Researcher: The target is a DUF370 domain-containing protein from Eubacteriales.

Target sequence: MNIYFYKIKIVWVIDLYLHLGGDEIVNIKDIVAIMDIEKTTLSPLTREFLKMAEEEGFIKTIIDGEIPKSFIVAYKNGMQVIYLSPLSVTTLYRRYKKLEMLRRQAIG

Starting binder sequence: EEELTEEDEEELEEAKEILEEIVDELEEMIKKSKSKRGKKLAIAFLRLIINEFKPAVYFYKDNPDSLKKVFKSIIKTAQ

Modelled complex:
């Protein structure tokens, strides 16, 4: 019983940070979704979402002047933030999977 | 091209199942909002995650409350 509760606590107590490009890091517990910009913006739904989010001031561009490849929806300190990252979803996902392996080993 | 393992696709399917379980709650949250811009942005995000699921990676499967918190925050902070 306590071992399972300990494992659950370890998952969310260990602060593992995902580097989004430039100098931006984010705690993986704060990430909700990572989306490919090129593929998802083929849809007007995505373009509408990003346009409205920009108008509301929720967008944070990680590197000015670089074309973003992904956007990251996060919830941090009671507020949503949408990061525009020059890194691909595949790159960010692989980094996340490595952090997940470190978290699992810390439990292990 | 895309390098999703069978395990990765299983995790994405789990996230989709969790979204489907809470979609009614998300829609009720949006419906109750008095913020016109918050409603529109939340609806746009909901439609995005429902319809564009494949080109994305979702992290809320282990913490479904995180998705609800994002929707609630969008509704609350949009003008």
């Amino acid at each position: 019983m306590n071992i399972y509760f300990y494992k659950i606590k370890i998952v969310w107590v260990i602060d593992l940070y995902l580097h989004l490009g430039g100098d931006e890091i984010v705690n993986i517990k704060d990430i909700v979704a990572i989306m490919d910009i090129e593929k998802t913006t083929l849809s007007p739904l995505t373009r509408e979402f990003l346009k409205m989010a920009e108008e509301e001031g929720f967008i944070k561009t990680i590197i000015d002047g670089e074309i973003p490849k992904s956007f990251i929806v996060a919830y941090k300190n009671g507020m949503q933030v949408i990061y525009l990252s020059p890194l691909s979803v595949t790159t960010l996902y692989r980094r996340y999977k490595k952090l997940e392996m470190l978290r699992r080993q810390a439990i292990g | 091209e895309e390098e999703l393992t069978e395990e990765d696709e299983e995790e994405l399917e789990e996230a989709k199942e969790i979204l489907e379980e809470i979609v009614d709650e998300l829609e009720e949250m949006i419906k109750k909002s008095k913020s016109k811009r918050g409603k529109k942005l939340a609806i746009a995000f909901l439609r995005l995650i429902i319809n564009e699921f494949k080109p994305a990676v979702y992290f809320y499967k282990d913490n479904p409350d995180s998705l609800k918190k994002v929707f609630k925050s969008i509704i609350k902070t949009a003008q």

Modeller: All structures and outcomes here are predictions, with no binding measurements behind them.

Researcher: What does L4F do in the binder's N-terminal loop?

Modeller: Predicted binding is about unchanged. Leucine only grazes the target's Y93, whereas the larger phenylalanine rests against it. That aromatic contact brings no clear benefit, so the starting design remains the reference, the design each variant is made from and compared with.

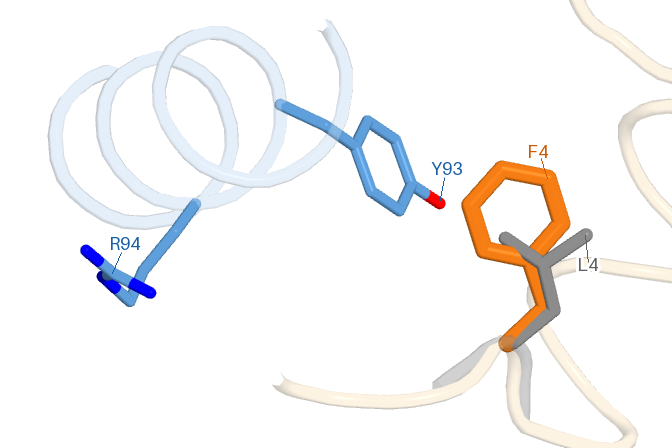
Binder change L4F, with the old side chain in gray, the new one in orange, and target residues Y93 and R94 in blue. Only one of the repeated predictions is pictured each time, with dashes for its possible hydrogen bonds; only those that persist from model to model count as bonds in the text.

Researcher: And E52D, in the loop after the binder's second helix?

Modeller: The predicted effect is neutral. Glutamate hydrogen-bonds to target S43, while the shorter aspartate keeps the charge and lies against target T40 instead. The bond to S43 therefore seems dispensable. The change is not kept.

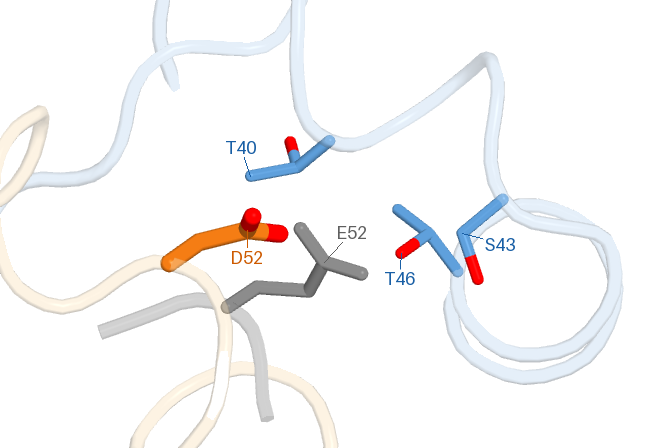
Binder change E52D, with target residues T40, S43 and T46.

Researcher: What about L48V, within the second helix?

Modeller: It is expected neither to help nor to hurt. Leucine sits among target M35, T46, F49 and F71. Valine no longer reaches F71, but holds the others and adds target L45. This largely nonpolar patch appears to tolerate a smaller hydrophobic side chain. The reference keeps leucine.

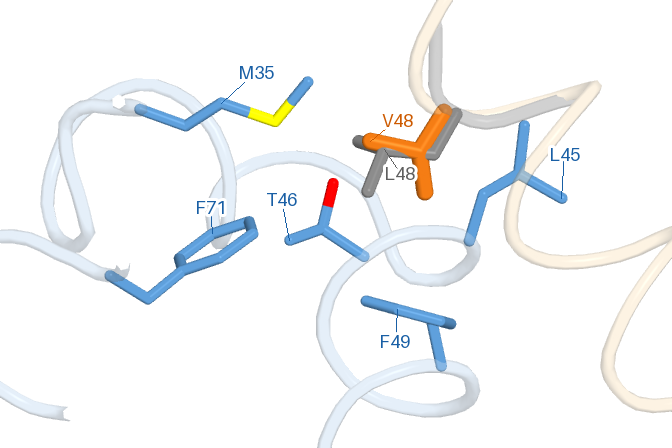
Binder change L48V, with target residues M35, L45, T46, F49 and F71.

Researcher: How does L41K fare on the same helix?

Modeller: Predicted binding is greatly reduced, and the change is dropped. Leucine nestles against target F49, M52 and F58. The lysine variant cannot be placed reliably, so its contacts are unknown, but burying a charge among those nonpolar side chains would probably be costly.

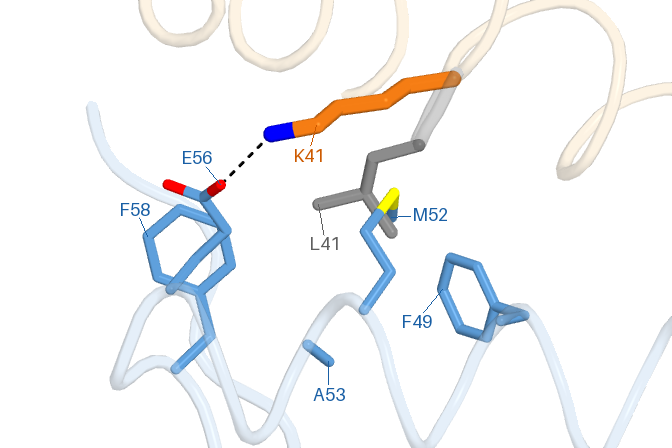
Binder change L41K, with target residues F49, M52, A53, E56 and F58.

Researcher: What happens with I74S in the binder's third helix?

Modeller: The predicted effect is negative. Isoleucine lies against target Q80 and hydrogen-bonds to it through the backbone. Serine also bonds to Q80 but loses the packing, and binder L41 and S73 lose their contacts with target F58 and Y75, respectively. Isoleucine's bulk may help seat this side of the binder, and it stays.

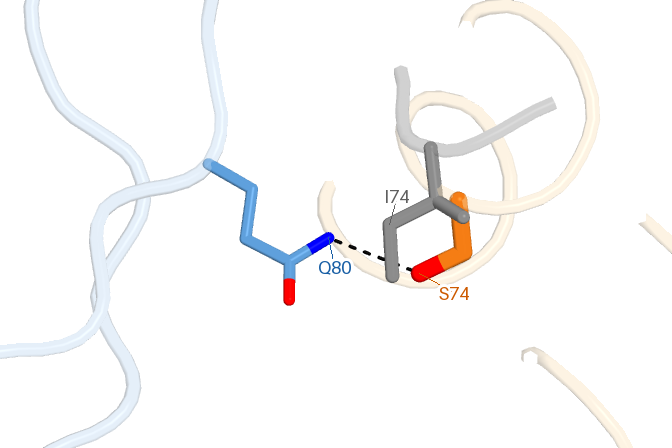
Binder change I74S, with target residue Q80.

Researcher: And E2H, near the binder's N terminus?

Modeller: Predicted binding stays about the same. Glutamate has no lasting contact with the target, and histidine merely brushes target T90, which seems too little to matter. The reference stands.

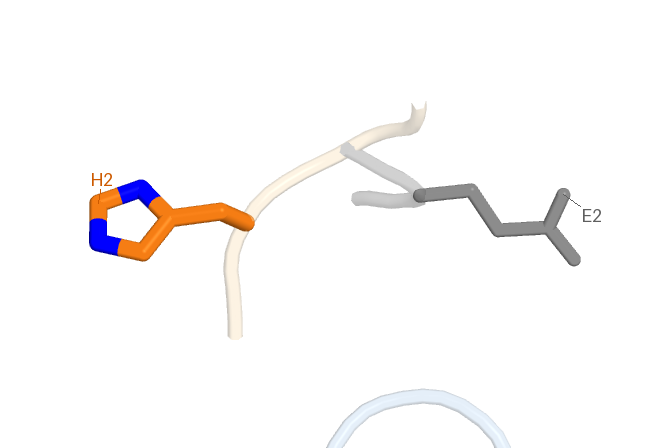
Binder change E2H, with the earlier binder overlaid on the variant's pose and no target residue near enough to draw.

Researcher: What if the binder carries L41F?

Modeller: That is expected to hurt, though less than lysine. Phenylalanine retains leucine's contacts with target F49, M52 and F58 and adds A53, but the binder's terminal A78 and Q79 let go of target E56. Nonpolar character may be only part of the requirement, with the ring fitting less well than leucine. The variant is set aside.

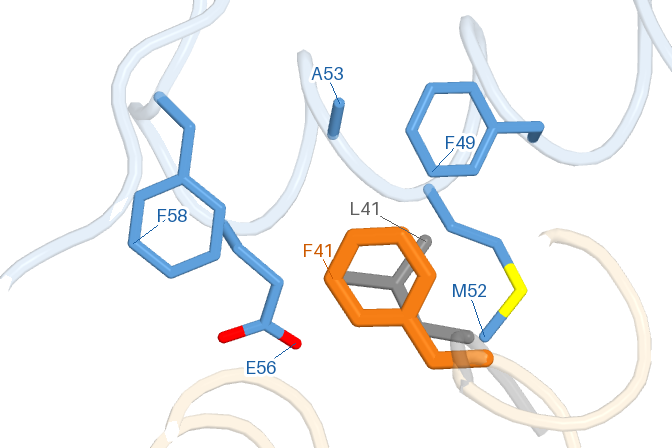
Binder change L41F, with target residues F49, M52, A53, E56 and F58.

Researcher: How about A44Q, a turn further along that helix?

Modeller: Predicted binding is reduced, so alanine stays. Its methyl group sits against target F49. Glutamine reaches target L45 and E48 as well, but hydrogen bonds are lost from binder T77 to target Q80 and from binder Q79 to target E56. A long polar side chain may fit awkwardly here, despite touching more of the target.

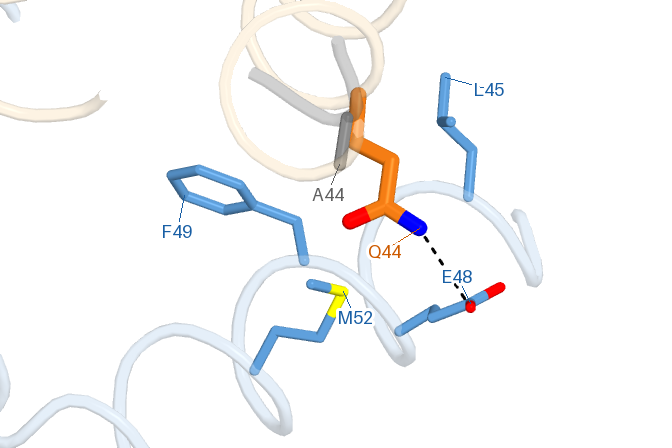
Binder change A44Q, with target residues L45, E48, F49 and M52.

Researcher: What does F59A do, just past the binder's strand?

Modeller: Predicted binding is improved, and this variant becomes the reference. Phenylalanine contacts target I31, V32, I34 and Y96. Alanine keeps the packing with I31 and Y96 and the backbone pairing with V32, while its backbone gains a hydrogen bond to Y96. Binder D62 also bonds to target Y96, and binder F45 reaches target V32, although some contacts with target E55 and E56 go. Removing the ring may let the loop settle into better hydrogen-bonding geometry.

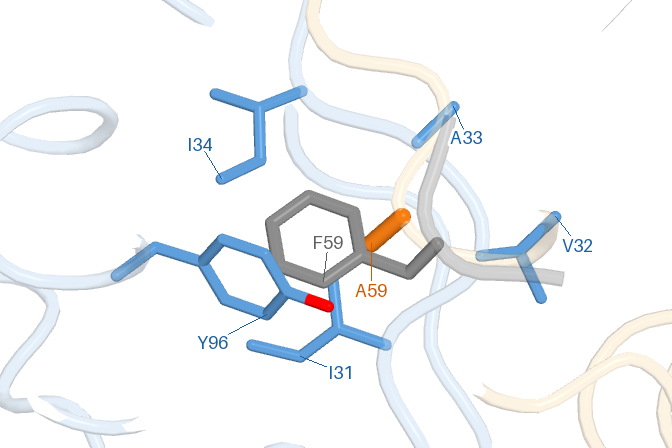
Binder change F59A, with target residues I31, V32, A33, I34 and Y96.

Researcher: And Y60L, at the neighboring binder position?

Modeller: The predicted effect is strongly negative. In the reference, tyrosine lies against target V32 and pairs with it backbone to backbone. Leucine holds no steady contact, and the bond from binder A59 to target Y96 disappears. Leucine has the same backbone groups, so the tyrosine side chain probably helps position them. Tyrosine is retained.

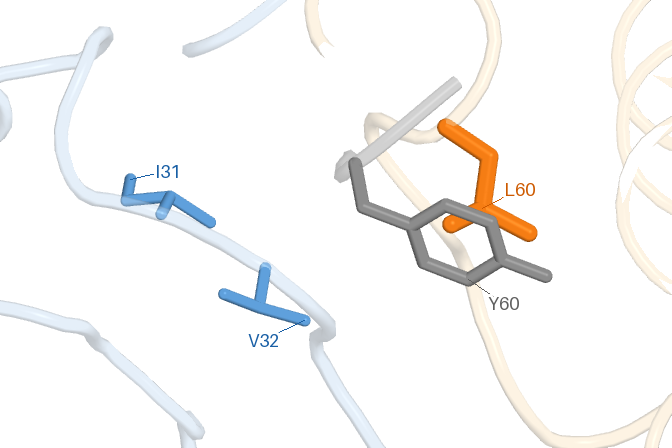
Binder change Y60L, with target residues I31 and V32.

Researcher: What about P55K, just before the binder's strand?

Modeller: It is expected to hurt badly and is not adopted. Proline rests against target D36 and K39 and makes a backbone hydrogen bond with D36. With lysine, the binder sits differently and this residue only skims target S43. Proline's ring restricts the backbone, which may line up the strand for pairing with the target.

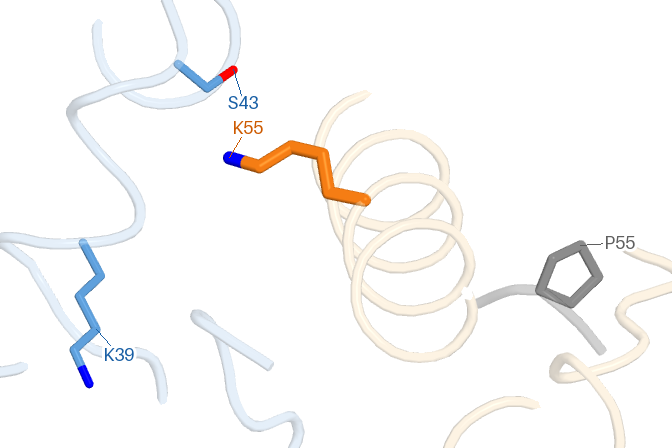
Binder change P55K, with the earlier binder overlaid on the variant's pose and target residues K39 and S43.

Researcher: How does P55A compare with the reference?

Modeller: Predicted binding is again sharply reduced. The binder takes a different pose, and alanine keeps none of proline's contacts with target D36 and K39. Since alanine is small and neutral, lysine's size and charge cannot account for both results. Loss of the proline is the likelier cause, and the reference keeps it.

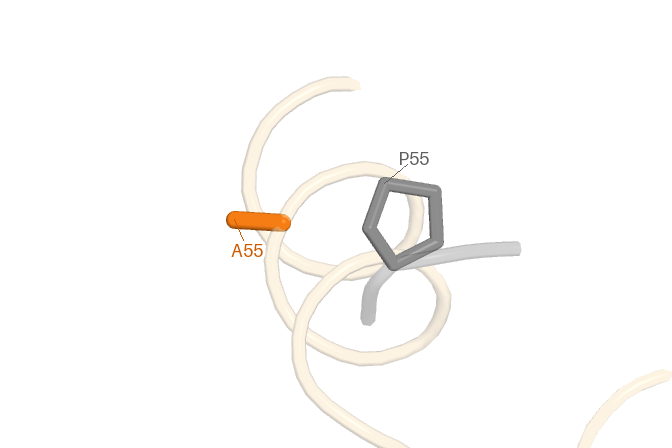
Binder change P55A, with the earlier binder overlaid on the variant's pose and no target residue near enough to draw.

Researcher: What is the outcome of L41R in the second helix?

Modeller: The predicted effect is large and negative. Arginine still touches target M52 and forms a salt bridge with target E56, but gives up leucine's contacts with F49 and F58. Binder A44 also comes away from target F49. The salt bridge apparently cannot make up for the lost hydrophobic packing, so leucine stays.

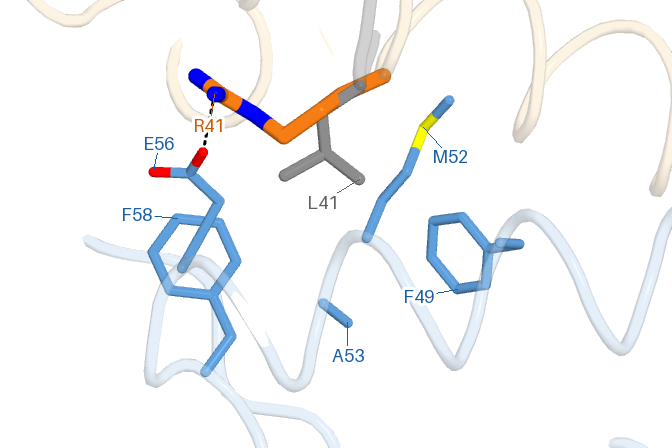
Binder change L41R, with target residues F49, M52, A53, E56 and F58.

Researcher: And R47Q, on that helix too?

Modeller: Predicted binding is essentially unchanged. Arginine and glutamine both lean on target L45, presumably through their methylene groups, which suggests that the positive charge is unnecessary. The change is not carried forward.

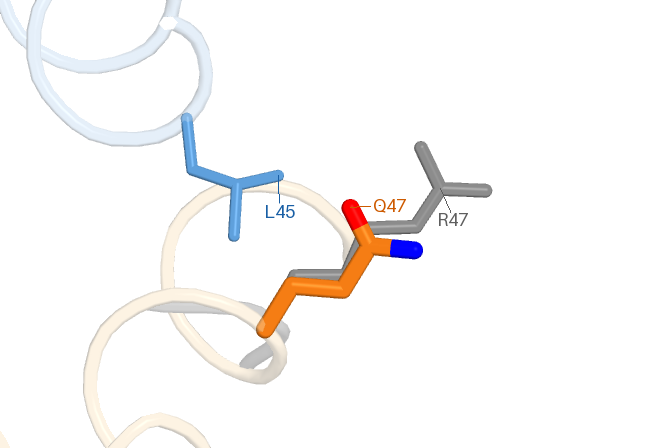
Binder change R47Q, with target residue L45.

Researcher: What does R47A do?

Modeller: It is expected to hurt. Alanine hardly reaches target L45, while binder F45 loses target V32 and binder S66 loses target D30 and I31. Taken with glutamine, this suggests that the position needs enough length to cover L45. Arginine remains.

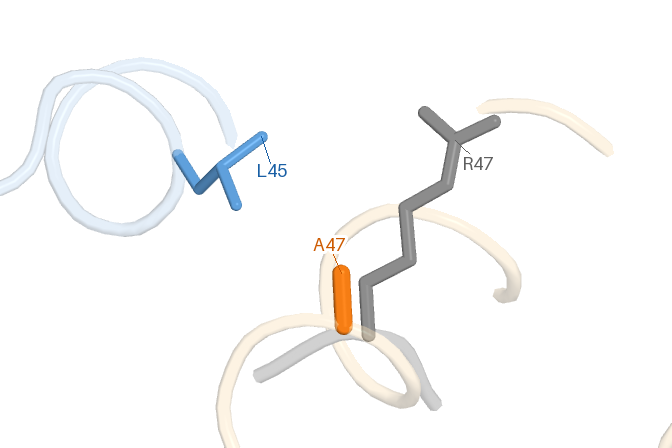
Binder change R47A, with target residue L45.

Researcher: How does P55V fare, back beside the strand?

Modeller: Predicted binding is greatly reduced, and the variant is discarded. No dependable pose emerges, so there is nothing to compare with proline's hold on target D36 and K39. A nonpolar residue of similar size is no substitute, which fits the idea that proline's backbone constraint matters.

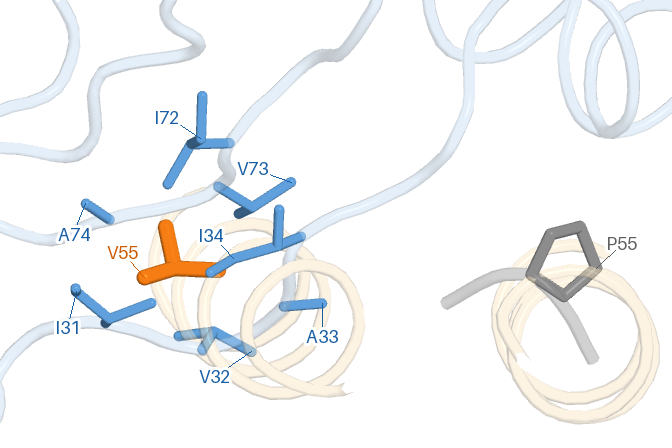
Binder change P55V, with the variant overlaid on the earlier pose and target residues I31, V32, A33, I34, I72, V73 and A74.

Researcher: What about N63L, in the loop before the binder's third helix?

Modeller: The predicted effect is strongly negative, so asparagine stays. It lies against target K29, whereas the leucine variant has no trustworthy placement. That contact alone does not explain so large an effect. Asparagine often supports turns, and leucine may disturb the loop's shape, but this is conjecture.

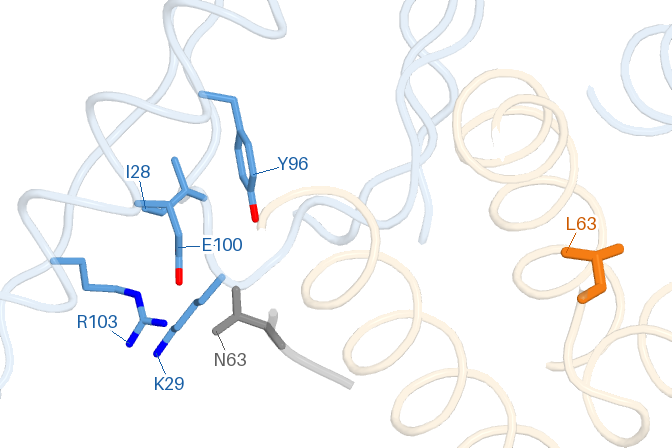
Binder change N63L, with the variant overlaid on the earlier pose and target residues I28, K29, Y96, E100 and R103.

Researcher: And E52Q, in the loop after the second helix?

Modeller: It is expected to help, and the variant becomes the reference. In the design carrying F59A, glutamate has no persistent target contact, and neither does glutamine. Elsewhere, binder F53 gains contact with target L45 and binder E2 with target T90, while binder S73 loses a hydrogen bond to the backbone of target Q80. Removing the charge may help the loop settle, but direct contacts do not explain the gain.

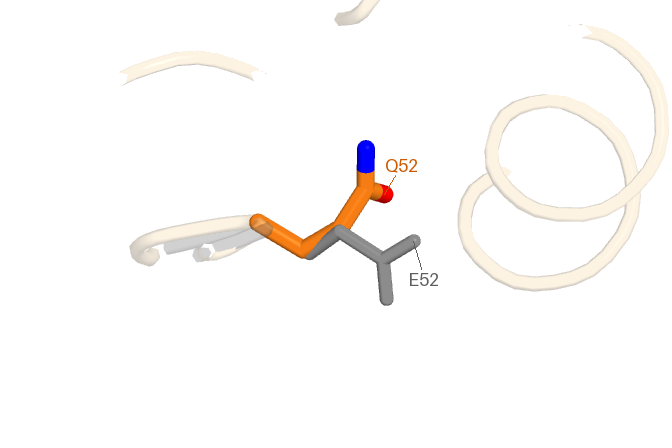
Binder change E52Q, with no target residue near enough to draw.

Researcher: Which design is best overall?

Modeller: The one carrying F59A and E52Q. Its predicted binding is greatly improved over the start, and its interface is modelled with confidence.

Final binder sequence: EEELTEEDEEELEEAKEILEEIVDELEEMIKKSKSKRGKKLAIAFLRLIINQFKPAVYAYKDNPDSLKKVFKSIIKTAQ

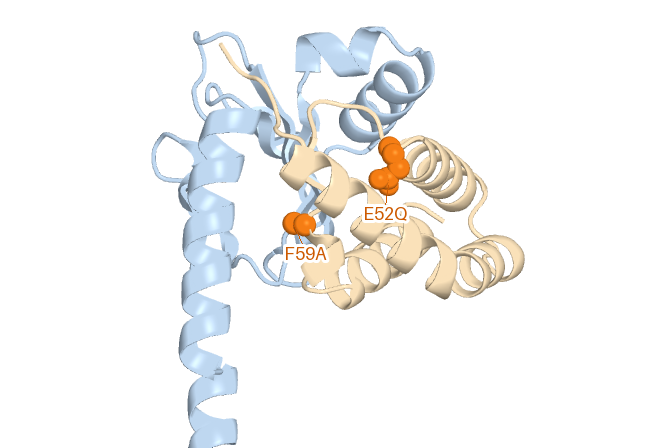
The whole final complex, with the target in pale blue, the binder in pale orange, and the side chains from F59A and E52Q as orange spheres.

Researcher: What does this target want from a binder?

Modeller: The predictions favor a nonpolar helix face over the target patch formed by M35, L45, F49, M52 and F58. On the binder, that means leucine at 41, a small residue such as alanine at 44, leucine or valine at 48, and a side chain at 47 with the reach of arginine or glutamine.

They also favor backbone pairing along target V32, I34 and D36, supplied by binder residues 55 to 60, with proline at 55, alanine over phenylalanine at 59, and tyrosine at 60. Around that stretch, the preferred binder residues are neutral glutamine at 52, asparagine at 63, and bulky isoleucine at 74 against target Q80.

The changes to avoid in the binder are a positive charge or phenylalanine at 41, glutamine at 44, trimming 47 to alanine or 74 to serine, replacing P55, and leucine at 60 or 63. Extra contacts alone do not ensure better predicted binding, which seems to depend more on side chains that fit and loops that hold the backbone in place for pairing.